The starting design is an antibody Fv modelled against a WGR domain-containing protein from Corallococcus, lying across the target's strands and an adjoining loop.

Target: MSHFLANEALRSVVLYHPKPTEGWRYAVYTRKGGILDGRLLDSTPSTSFDEAQARMEQKLVELFGRPSTLRWEETSPGWWTGEALDGEA

Starting design: VH: EVQLVESGGGLVQPGRSLRLSCAASGFTFSKYAMHWARQVPGKGLEWVSGINIYGDVTEYADSVKGRFAMSRDNAKNSLYLEMNSLRTEDTALYYCAKPAGPLPWGGGIGMDVWGQGTTVTVSS VL: DIQMTQSPSSLSASVGDRVTITCRASQSIDDNLSWYQQKPGKAPKLLINSADYLQSGVPPWFSGSGSGTDFTLTISSLQPEDFATYYCQQSDSFPLTFGQGTKVEIK

Folding the sequences together gives this model.
């Protein structure tokens, strides 16, 4: 159960609000084209991006079994993409 | 000001090929997965294909799988659909479409911007 | 593949009527459902994302509800400009699929 994606390579992750009345959702993308999406539990519409980012990076450690280095960008208002940096070993 | 413009449609015989293009402007094309859909005149909508932001993962409707190839050129803000082994049932108005949010792939959201469409007629 | 079944296929209603269109998925799609309006000769217009999130510029008499397999588009007070065909679409899994459409005629 732990490290569900241990044998996968992270490509990117998106954090977004699907609507103004909900907290954050995430979508995790692997380099082989896999998708894992869900709701960032206990987040609310008022949860900041910085807090959502911190929670998401913790979840990525749990999913992959290792830390990830990401460059985050707001790609559209309320939509944030974290791109994995090359060289993840 | 977001705009999608399809081109390349026409009249062709069964078994022949066509290549459709879609020119995108007014948004950061390279951040959006993109889709083709089609509609036979007087009939419903059919999703045809999708491509991720990197151009290296594609999916197709069963009716076109193995015959159509979707691609993109992010440097030219362009989307393509190469249609081979065309059949009369491929006759339709073809749209390119952009999802409502900049997801790399998939994502559970609908298409908020559509082009005007380009007509493909496959007839003897 | 997920089949999307809309009903009714068509309906006639008077201005001011409450109109309900349903969409049923052959398996759970969570809330990954969109509604579109299409008028003759025009591209589809996205009305609703995520089952119930009304898009910018869409009149407030449109609303959506549902999750899992059963979804509803409601037009609470039908206007003359709402004559159109309506489609649902699931985007939970590939291939993406549309319902067959519901034609709404004003009478």
């Amino acid at each position: 159960m732990s490290h569900f994606l241990a044998n996968e390579a992270l490509r990117s992750v998106v954090l977004y609000h699907p609507k103004p009345t909900e907290g954050w959702r995430y979508a995790v993308y692997t380099r082989k084209g896999g998708i894992l999406d869900g709701r960032l539990l206990d987040s609310t519409p008022s949860t900041s991006f910085d807090e959502a980012q911190a929670r998401m990076e913790q979840k990525l450690v749990e999913l992959f079994g290792r830390p990830s280095t990401l460059r985050w960008e707001e790609t559209s208002p309320g939509w944030w993409t974290g791109e994995a940096l090359d060289g993840e070993a | 000001e977001v705009q999608l413009v399809e081109s390349g449609g026409g009249l062709v015989q069964p078994g022949r090929s066509l290549r459709l293009s879609c020119a995108a402007s007014g948004f950061t094309f390279s951040k959006y997965a993109m889709h083709w859909a089609r509609q036979v005149p007087g009939k419903g909508l059919e999703w045809v294909s999708g491509i991720n932001i990197y151009g290296d993962v594609t999916e197709y409707a069963d009716s076109v799988k193995g015959r159509f190839a979707m691609s993109r050129d992010n440097a030219k803000n362009s989307l393509y659909l190469e249609m081979n082994s065309l059949r009369t049932e491929d006759t339709a108005l073809y749209y390119c479409a952009k999802p409502a949010g900049p997801l790399p792939w998939g994502g559970g959201i609908g298409m908020d911007v559509w082009g005007q469409g380009t007509t493909v007629t496959v007839s003897s | 593949d997920i089949q999307m079944t809309q009903s009714p296929s068509s309906l006639s209603a008077s201005v001011g009527d409450r109109v309900t269109i349903t969409c049923r998925a052959s398996q759970s799609i969570d809330d990954n459902l969109s509604w579109y309006q299409q008028k003759p000769g025009k591209a589809p217009k996205l009305l609703i994302n995520s089952a119930d999130y009304l898009q910018s510029g869409v009149p407030p008499w449109f609303s959506g509800s549902g999750s899992g397999t059963d979804f509803t588009l409601t037009i609470s007070s039908l206007q003359p400009e709402d004559f159109a065909t309506y489609y649902c679409q699931q985007s939970d899994s590939f291939p993406l699929t549309f319902g067959q459409g519901t034609k709404v005629e004003i009478k």

Numbering is sequential along each chain. Binder residues carry VH or VL, and unprefixed residues are the target's. All structures and outcomes here are computed by prediction, and none is measured in an assay.

CDR-H3 supplies a nonpolar centre: VH Pro102, Leu103, Pro104, Trp105 and Ile109 together cover the target's Val14, Tyr29, Ile35, Thr75, Ser76 and Trp79. Salt bridges surround it, joining VH Lys31 to Glu73, VH Asp56 to Arg11, VL Asp30 to Arg39, VL Asp31 to Arg25 and Arg39, and VL Asp52 to Lys19. Each mutant is compared with the parent, the best design so far.

Problem: How do VH Y32S, L103Q and G107N with VL D30G affect the bound state?

Solution: The predicted bound state is greatly destabilised. No reliable pose emerges. VH Leu103, which rests on Val14 and Trp79, turns polar, and VL Asp30 gives up the carboxylate that pairs with Arg39. Either could matter, though the other two substitutions may contribute.

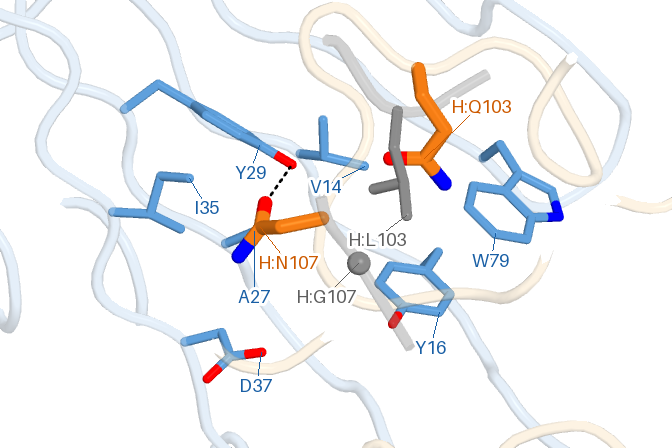
VH L103Q and G107N near Val14, Tyr16 and Trp79, with old side chains gray, new ones orange and target residues blue. Only one of the repeated predictions is pictured each time, with dashes for its possible hydrogen bonds; a bond that most other predictions lack is treated as absent in the text.

Problem: How should the mutant with VH N52W and VL D31K rank against the parent?

Solution: Far below it in predicted binding. VH Trp52 gains packing against Arg11 and Gly33, but VL Lys31 cannot replace aspartate's bridges to Arg25 and Arg39. The pose shifts, and VL Asp30 also loses Arg39. Reversing a charge beside two arginines is a plausible cause.

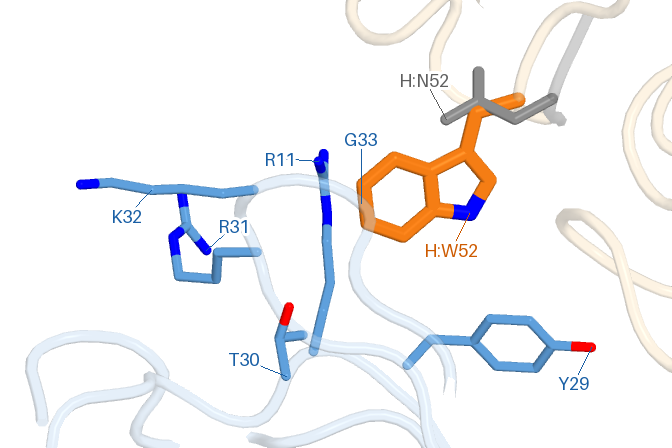
VH N52W near Arg11 and Gly33.

Problem: Do VH V57Q and VL S50R reduce binding?

Solution: No, they are predicted to increase it. VH Val57 only grazes Gly33, whereas the longer glutamine packs there and hydrogen-bonds to its backbone. VL Arg50 replaces a nearly idle serine and hydrogen-bonds to Tyr16, despite lying against the like-charged Arg25. Either new bond could help. This mutant becomes the parent.

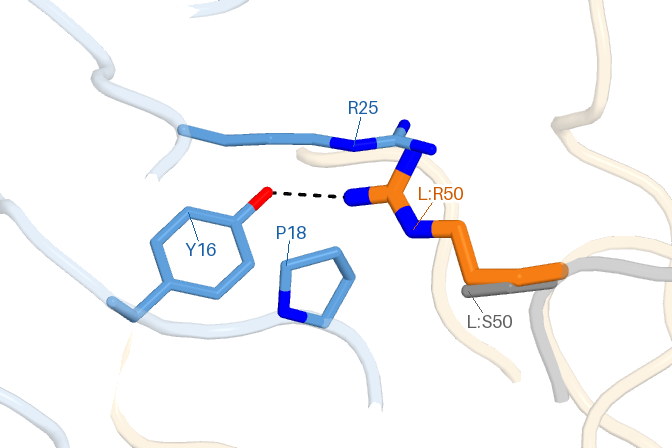
VL S50R near Tyr16, Pro18 and Arg25.

Problem: What do VH N52W and Q57W do to the bound state?

Solution: They strongly destabilise it in the prediction. VH Trp57 lies against Gly33 and Ile35 but lacks glutamine's hydrogen bond, while VH Trp52 merely brushes the target. The bridge from VH Asp56 to Arg11 also disappears, suggesting that two bulky rings disturb CDR-H2.

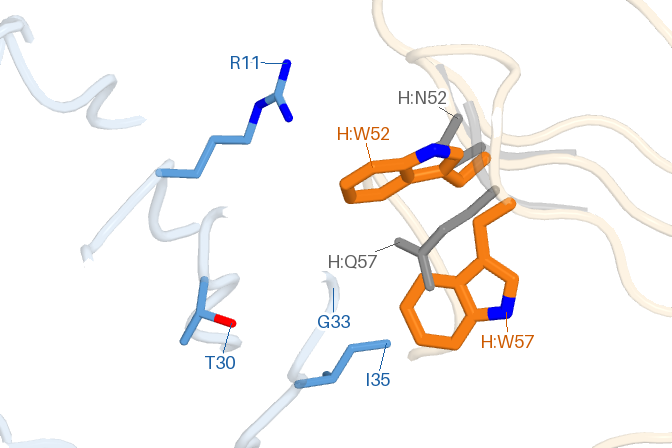
VH Q57W and N52W near Arg11, Gly33 and Ile35.

Problem: Where does the mutant with VH D56E, G101V and L103R plus VL R50M rank?

Solution: About level with the parent in predicted binding. VH Glu56 keeps the Arg11 bridge, and VH Val101 gains packing on Trp79. VH Arg103 trades leucine's nonpolar contacts for a hydrogen bond to Tyr29 and a bridge to Asp37. VL Met50 leaves Tyr16 for Pro18 and Lys19. Gains and losses seem to cancel, and the parent stays.

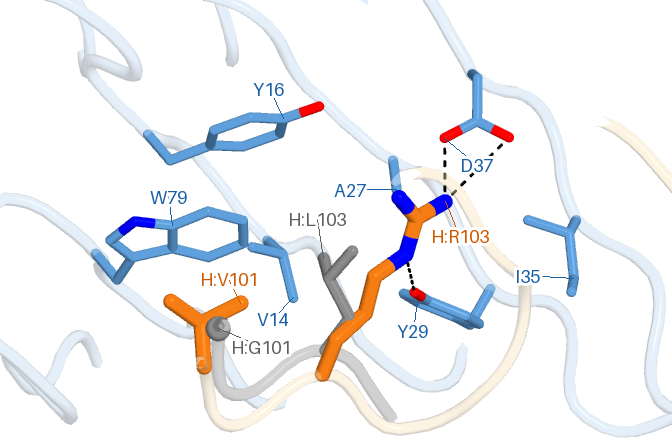
VH L103R and G101V near Tyr29, Asp37 and Trp79.

Problem: Do VH P102N and G106I weaken binding?

Solution: Yes, the predicted loss is large. The model cannot place the mutant confidently. In the parent, VH Pro102 sits against Thr75, Ser76 and Trp79, while VH Gly106 grazes Ile35. Removing both a rigid proline and a flexible glycine may reshape CDR-H3.

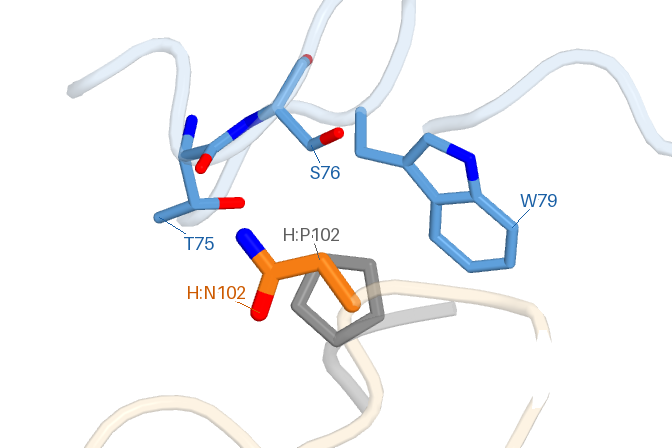
VH P102N laid onto the parent's pose near Thr75, Ser76 and Trp79.

Problem: How would you characterise the impact of VH W105L and VL R50K on the bound state?

Solution: The modelled bound state is stabilised. VH Leu105 preserves tryptophan's packing on Ile35 and backbone hydrogen bond to Tyr29. VL Lys50 exchanges the Tyr16 bond for packing on Pro18 and a backbone bond to Lys19. Elsewhere, VH Tyr54 bonds to Glu83, the VH Gly107 backbone bonds to Tyr16, and VH Ile109 regains Trp79, so the benefit may be indirect. Both substitutions carry forward.

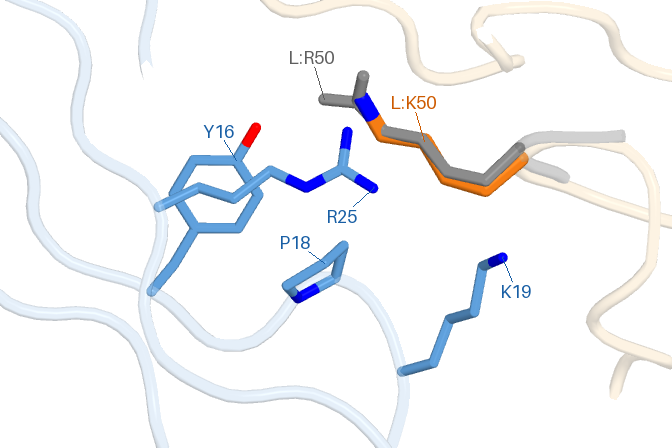
VL R50K near Tyr16, Pro18, Lys19 and Arg25.

Problem: How does the mutant with VH Y54Q, L103F and P104I plus VL K50W compare with the parent?

Solution: Its predicted binding falls far below. No dependable pose remains. The substitutions remove the VH Tyr54 ring from Arg11 and alter both residues covering Val14, VH Leu103 and Pro104. They also put a large ring beside Pro18, and no single cause can be picked out.

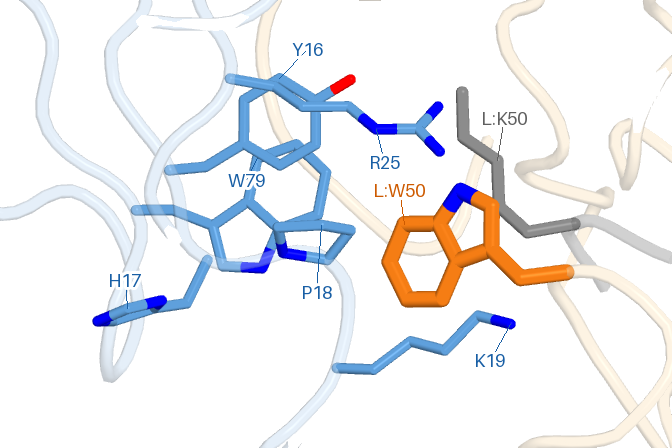
VL K50W near Pro18, Lys19 and Arg25.

Problem: Do VH L105T and VL D30Q reduce binding?

Solution: Yes, sharply, according to the prediction. VH Thr105 still touches Tyr29 and Ile35 but loses the backbone hydrogen bond. Neutral VL Gln30 abandons Arg39 and finds no lasting partner. VH Gln57 also loses its bond to Gly33, so the damage appears to spread.

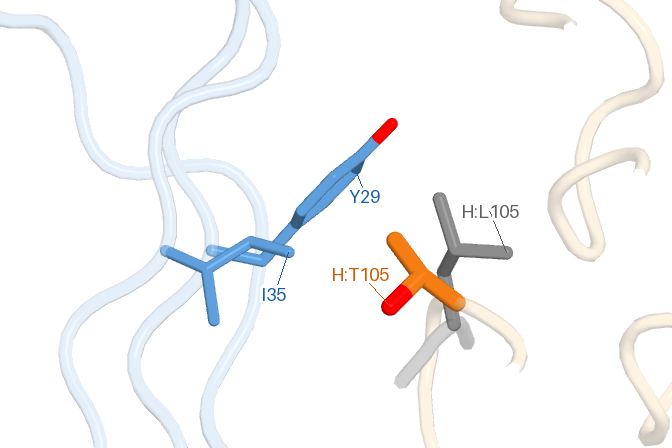
VH L105T near Tyr29 and Ile35.

Problem: How do VH Y54D and L105I affect the bound state?

Solution: The computed bound state is greatly destabilised. Its pose is uncertain. Aspartate lacks the ring that VH Tyr54 lays against Arg11 and could repel Glu83. VH Ile105, like threonine, branches next to the backbone, which may hinder the bond to Tyr29.

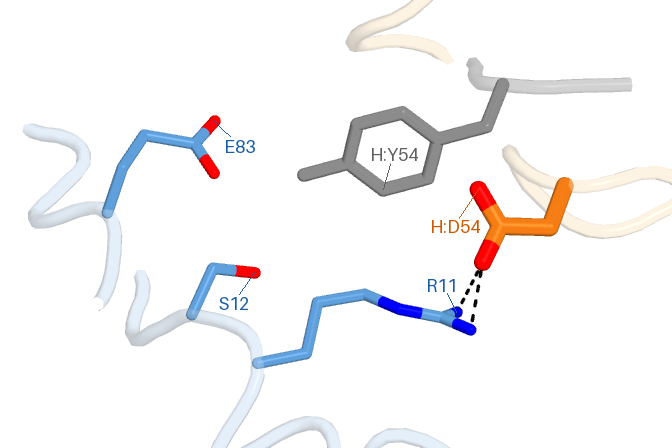
VH Y54D near Arg11, Ser12 and Glu83.

Problem: How should the mutant with VH Y54R and VL D31E be ranked?

Solution: Below the parent in predicted binding. VH Arg54 still packs against Arg11 but brings a like charge and loses the Glu83 bond. VL Glu31 keeps Arg25 and Arg39 but drops the parent's bridge to Lys19, and VL Asp30 loses Arg39. New contacts from VL Asn32 and Lys50 to Asp37 apparently do not compensate.

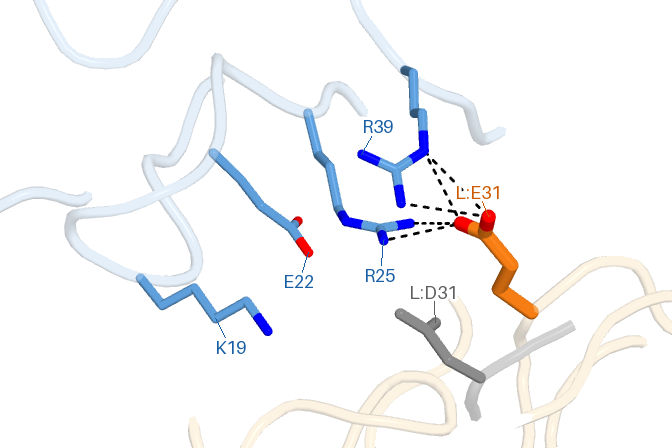
VL D31E near Lys19, Glu22, Arg25 and Arg39.

Problem: Do VH K31S and L103W with VL D30W and D31W lower binding?

Solution: Yes, predicted binding drops steeply. No convincing pose is found. The charges serving Glu73, Lys19, Arg25 and Arg39 are removed together, and VH Trp103 may crowd the space between Val14 and Trp79. Large aromatics seem poor replacements here.

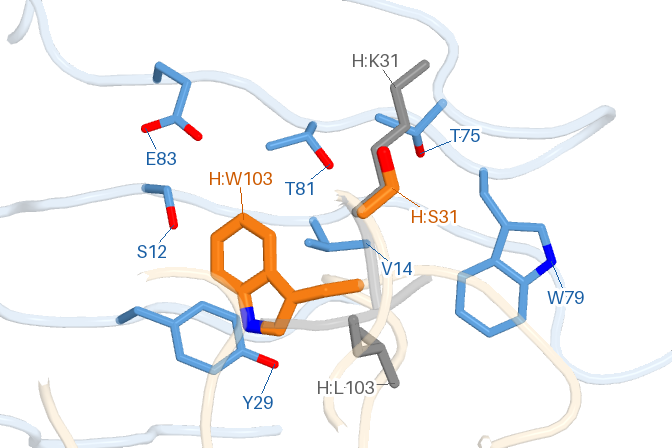
VH L103W and K31S laid onto the parent's pose near Val14, Thr75 and Trp79.

Problem: What is the impact of VH Q57K and L105W on the bound state?

Solution: It is predicted to be destabilised. VH Lys57 hardly reaches Gly33 and loses glutamine's hydrogen bond. VH Trp105 keeps leucine's contacts and adds packing on Tyr29, although VH Gly107 lets go of Tyr16. The contacts point more toward the lysine, without isolating it.

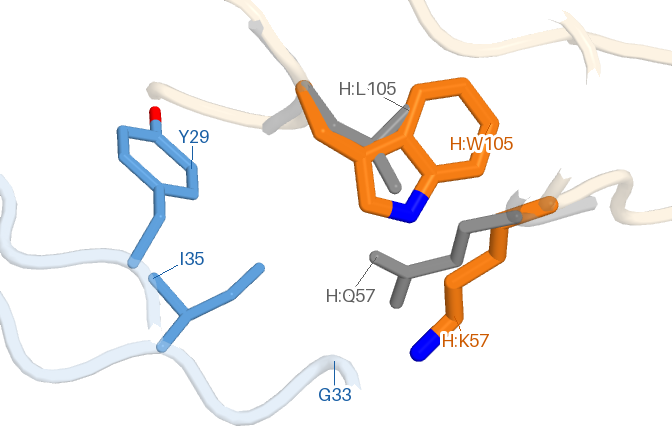
VH L105W and Q57K near Tyr29, Gly33 and Ile35.

Problem: Where does the mutant with VH Q57V, L105W and G107P plus VL D31E rank?

Solution: Far below the parent in predicted binding. VH Trp105 holds Tyr29 and Ile35, but VH Val57 cannot hydrogen-bond to Gly33, and VH Pro107 loses the backbone bond to Tyr16. With VL Glu31 present, VL Asp30 again loses Arg39, hinting that the longer acid displaces its neighbour.

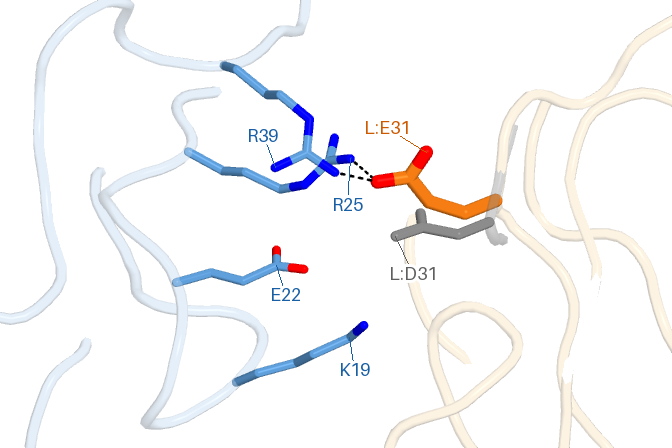
VL D31E near Lys19, Glu22, Arg25 and Arg39.

Problem: Do VH Y32L, G101V and P102A with VL Y53E reduce binding?

Solution: Yes, by a wide predicted margin. The mutant has no trustworthy pose. VH Ala102 offers Trp79 less surface than proline, and VL Glu53 removes a ring that lies on Lys19 and Pro20. These are likelier causes than VH G101V, which appeared earlier in a mutant that held level.

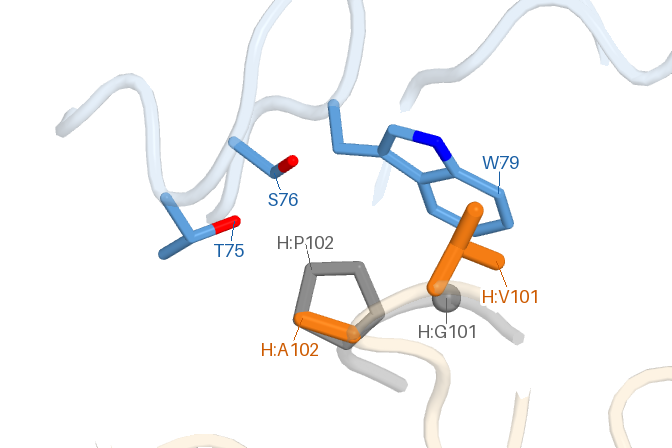
VH P102A and G101V laid onto the parent's pose near Thr75, Ser76 and Trp79.

Problem: How do VH L105W and G108L with VL N32Y and K50S affect the bound state?

Solution: The predicted bound state is stabilised. VL Tyr32 hydrogen-bonds to Arg25 and Asp37, where asparagine only skimmed Arg25. VH Leu108 packs against Asp37, where glycine made no steady contact, and VH Trp105 adds packing on Tyr29. VL Ser50 gives up lysine's contacts but removes a positive charge beside Arg25. Together these seem to outweigh lost contacts with Val14, Tyr16 and Lys19. This mutant becomes the parent.

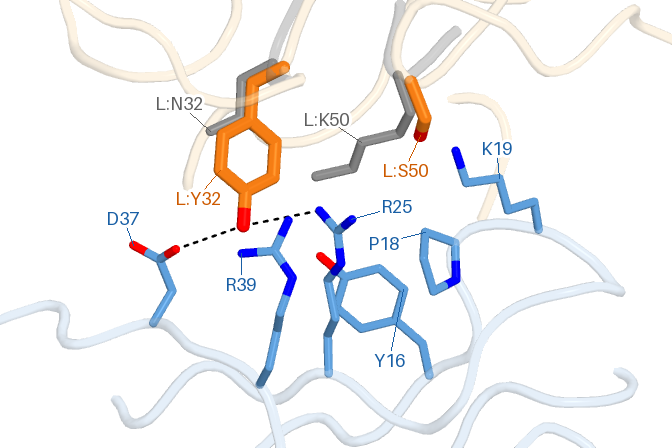
VL K50S and N32Y near Pro18, Lys19, Arg25 and Asp37.

That mutant is the best design overall, with a confidently modelled interface and predicted binding far above the start. Its net substitutions are VH V57Q, VH G108L and VL N32Y.

Final design: VH: EVQLVESGGGLVQPGRSLRLSCAASGFTFSKYAMHWARQVPGKGLEWVSGINIYGDQTEYADSVKGRFAMSRDNAKNSLYLEMNSLRTEDTALYYCAKPAGPLPWGGLIGMDVWGQGTTVTVSS VL: DIQMTQSPSSLSASVGDRVTITCRASQSIDDYLSWYQQKPGKAPKLLINSADYLQSGVPPWFSGSGSGTDFTLTISSLQPEDFATYYCQQSDSFPLTFGQGTKVEIK

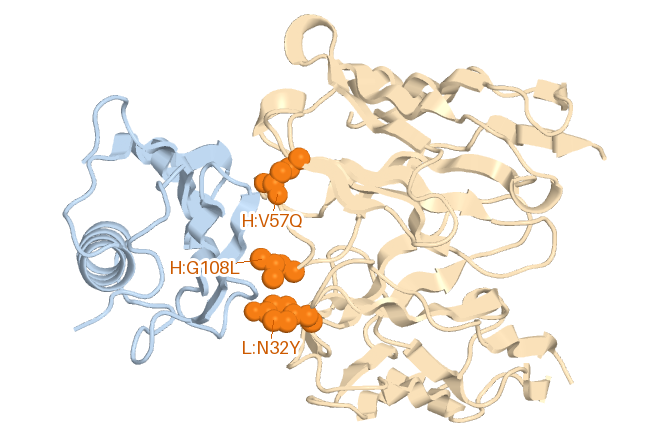
The final complex, with the target pale blue, the binder pale orange and side chains that differ from the start as orange spheres.

Because substitutions always came in groups, preferences at single positions are inferences. The predictions favor a largely nonpolar CDR-H3 over Val14, Tyr29, Ile35 and Trp79, with VH Pro102 and Pro104 retained. Leucine suits VH 103, although arginine reaching Asp37 appears tolerable. VH 105 takes tryptophan or leucine, with its backbone bonded to Tyr29.

Around that centre, they favor aspartates at VL 30, 31 and 52 for Arg39, Arg25 and Lys19, an acid at VH 56 for Arg11, and VH Lys31 for Glu73. They also favor tyrosines at VH 54 and VL 53, glutamine at VH 57 for the Gly33 backbone, and VL Tyr32 with VH Leu108 around Asp37. VL 50 accepts several side chains.

They argue against removing, reversing or lengthening the CDR-L1 acids, replacing the CDR-H3 prolines or VH Tyr54, placing threonine or isoleucine at VH 105, and adding tryptophans to CDR-H2.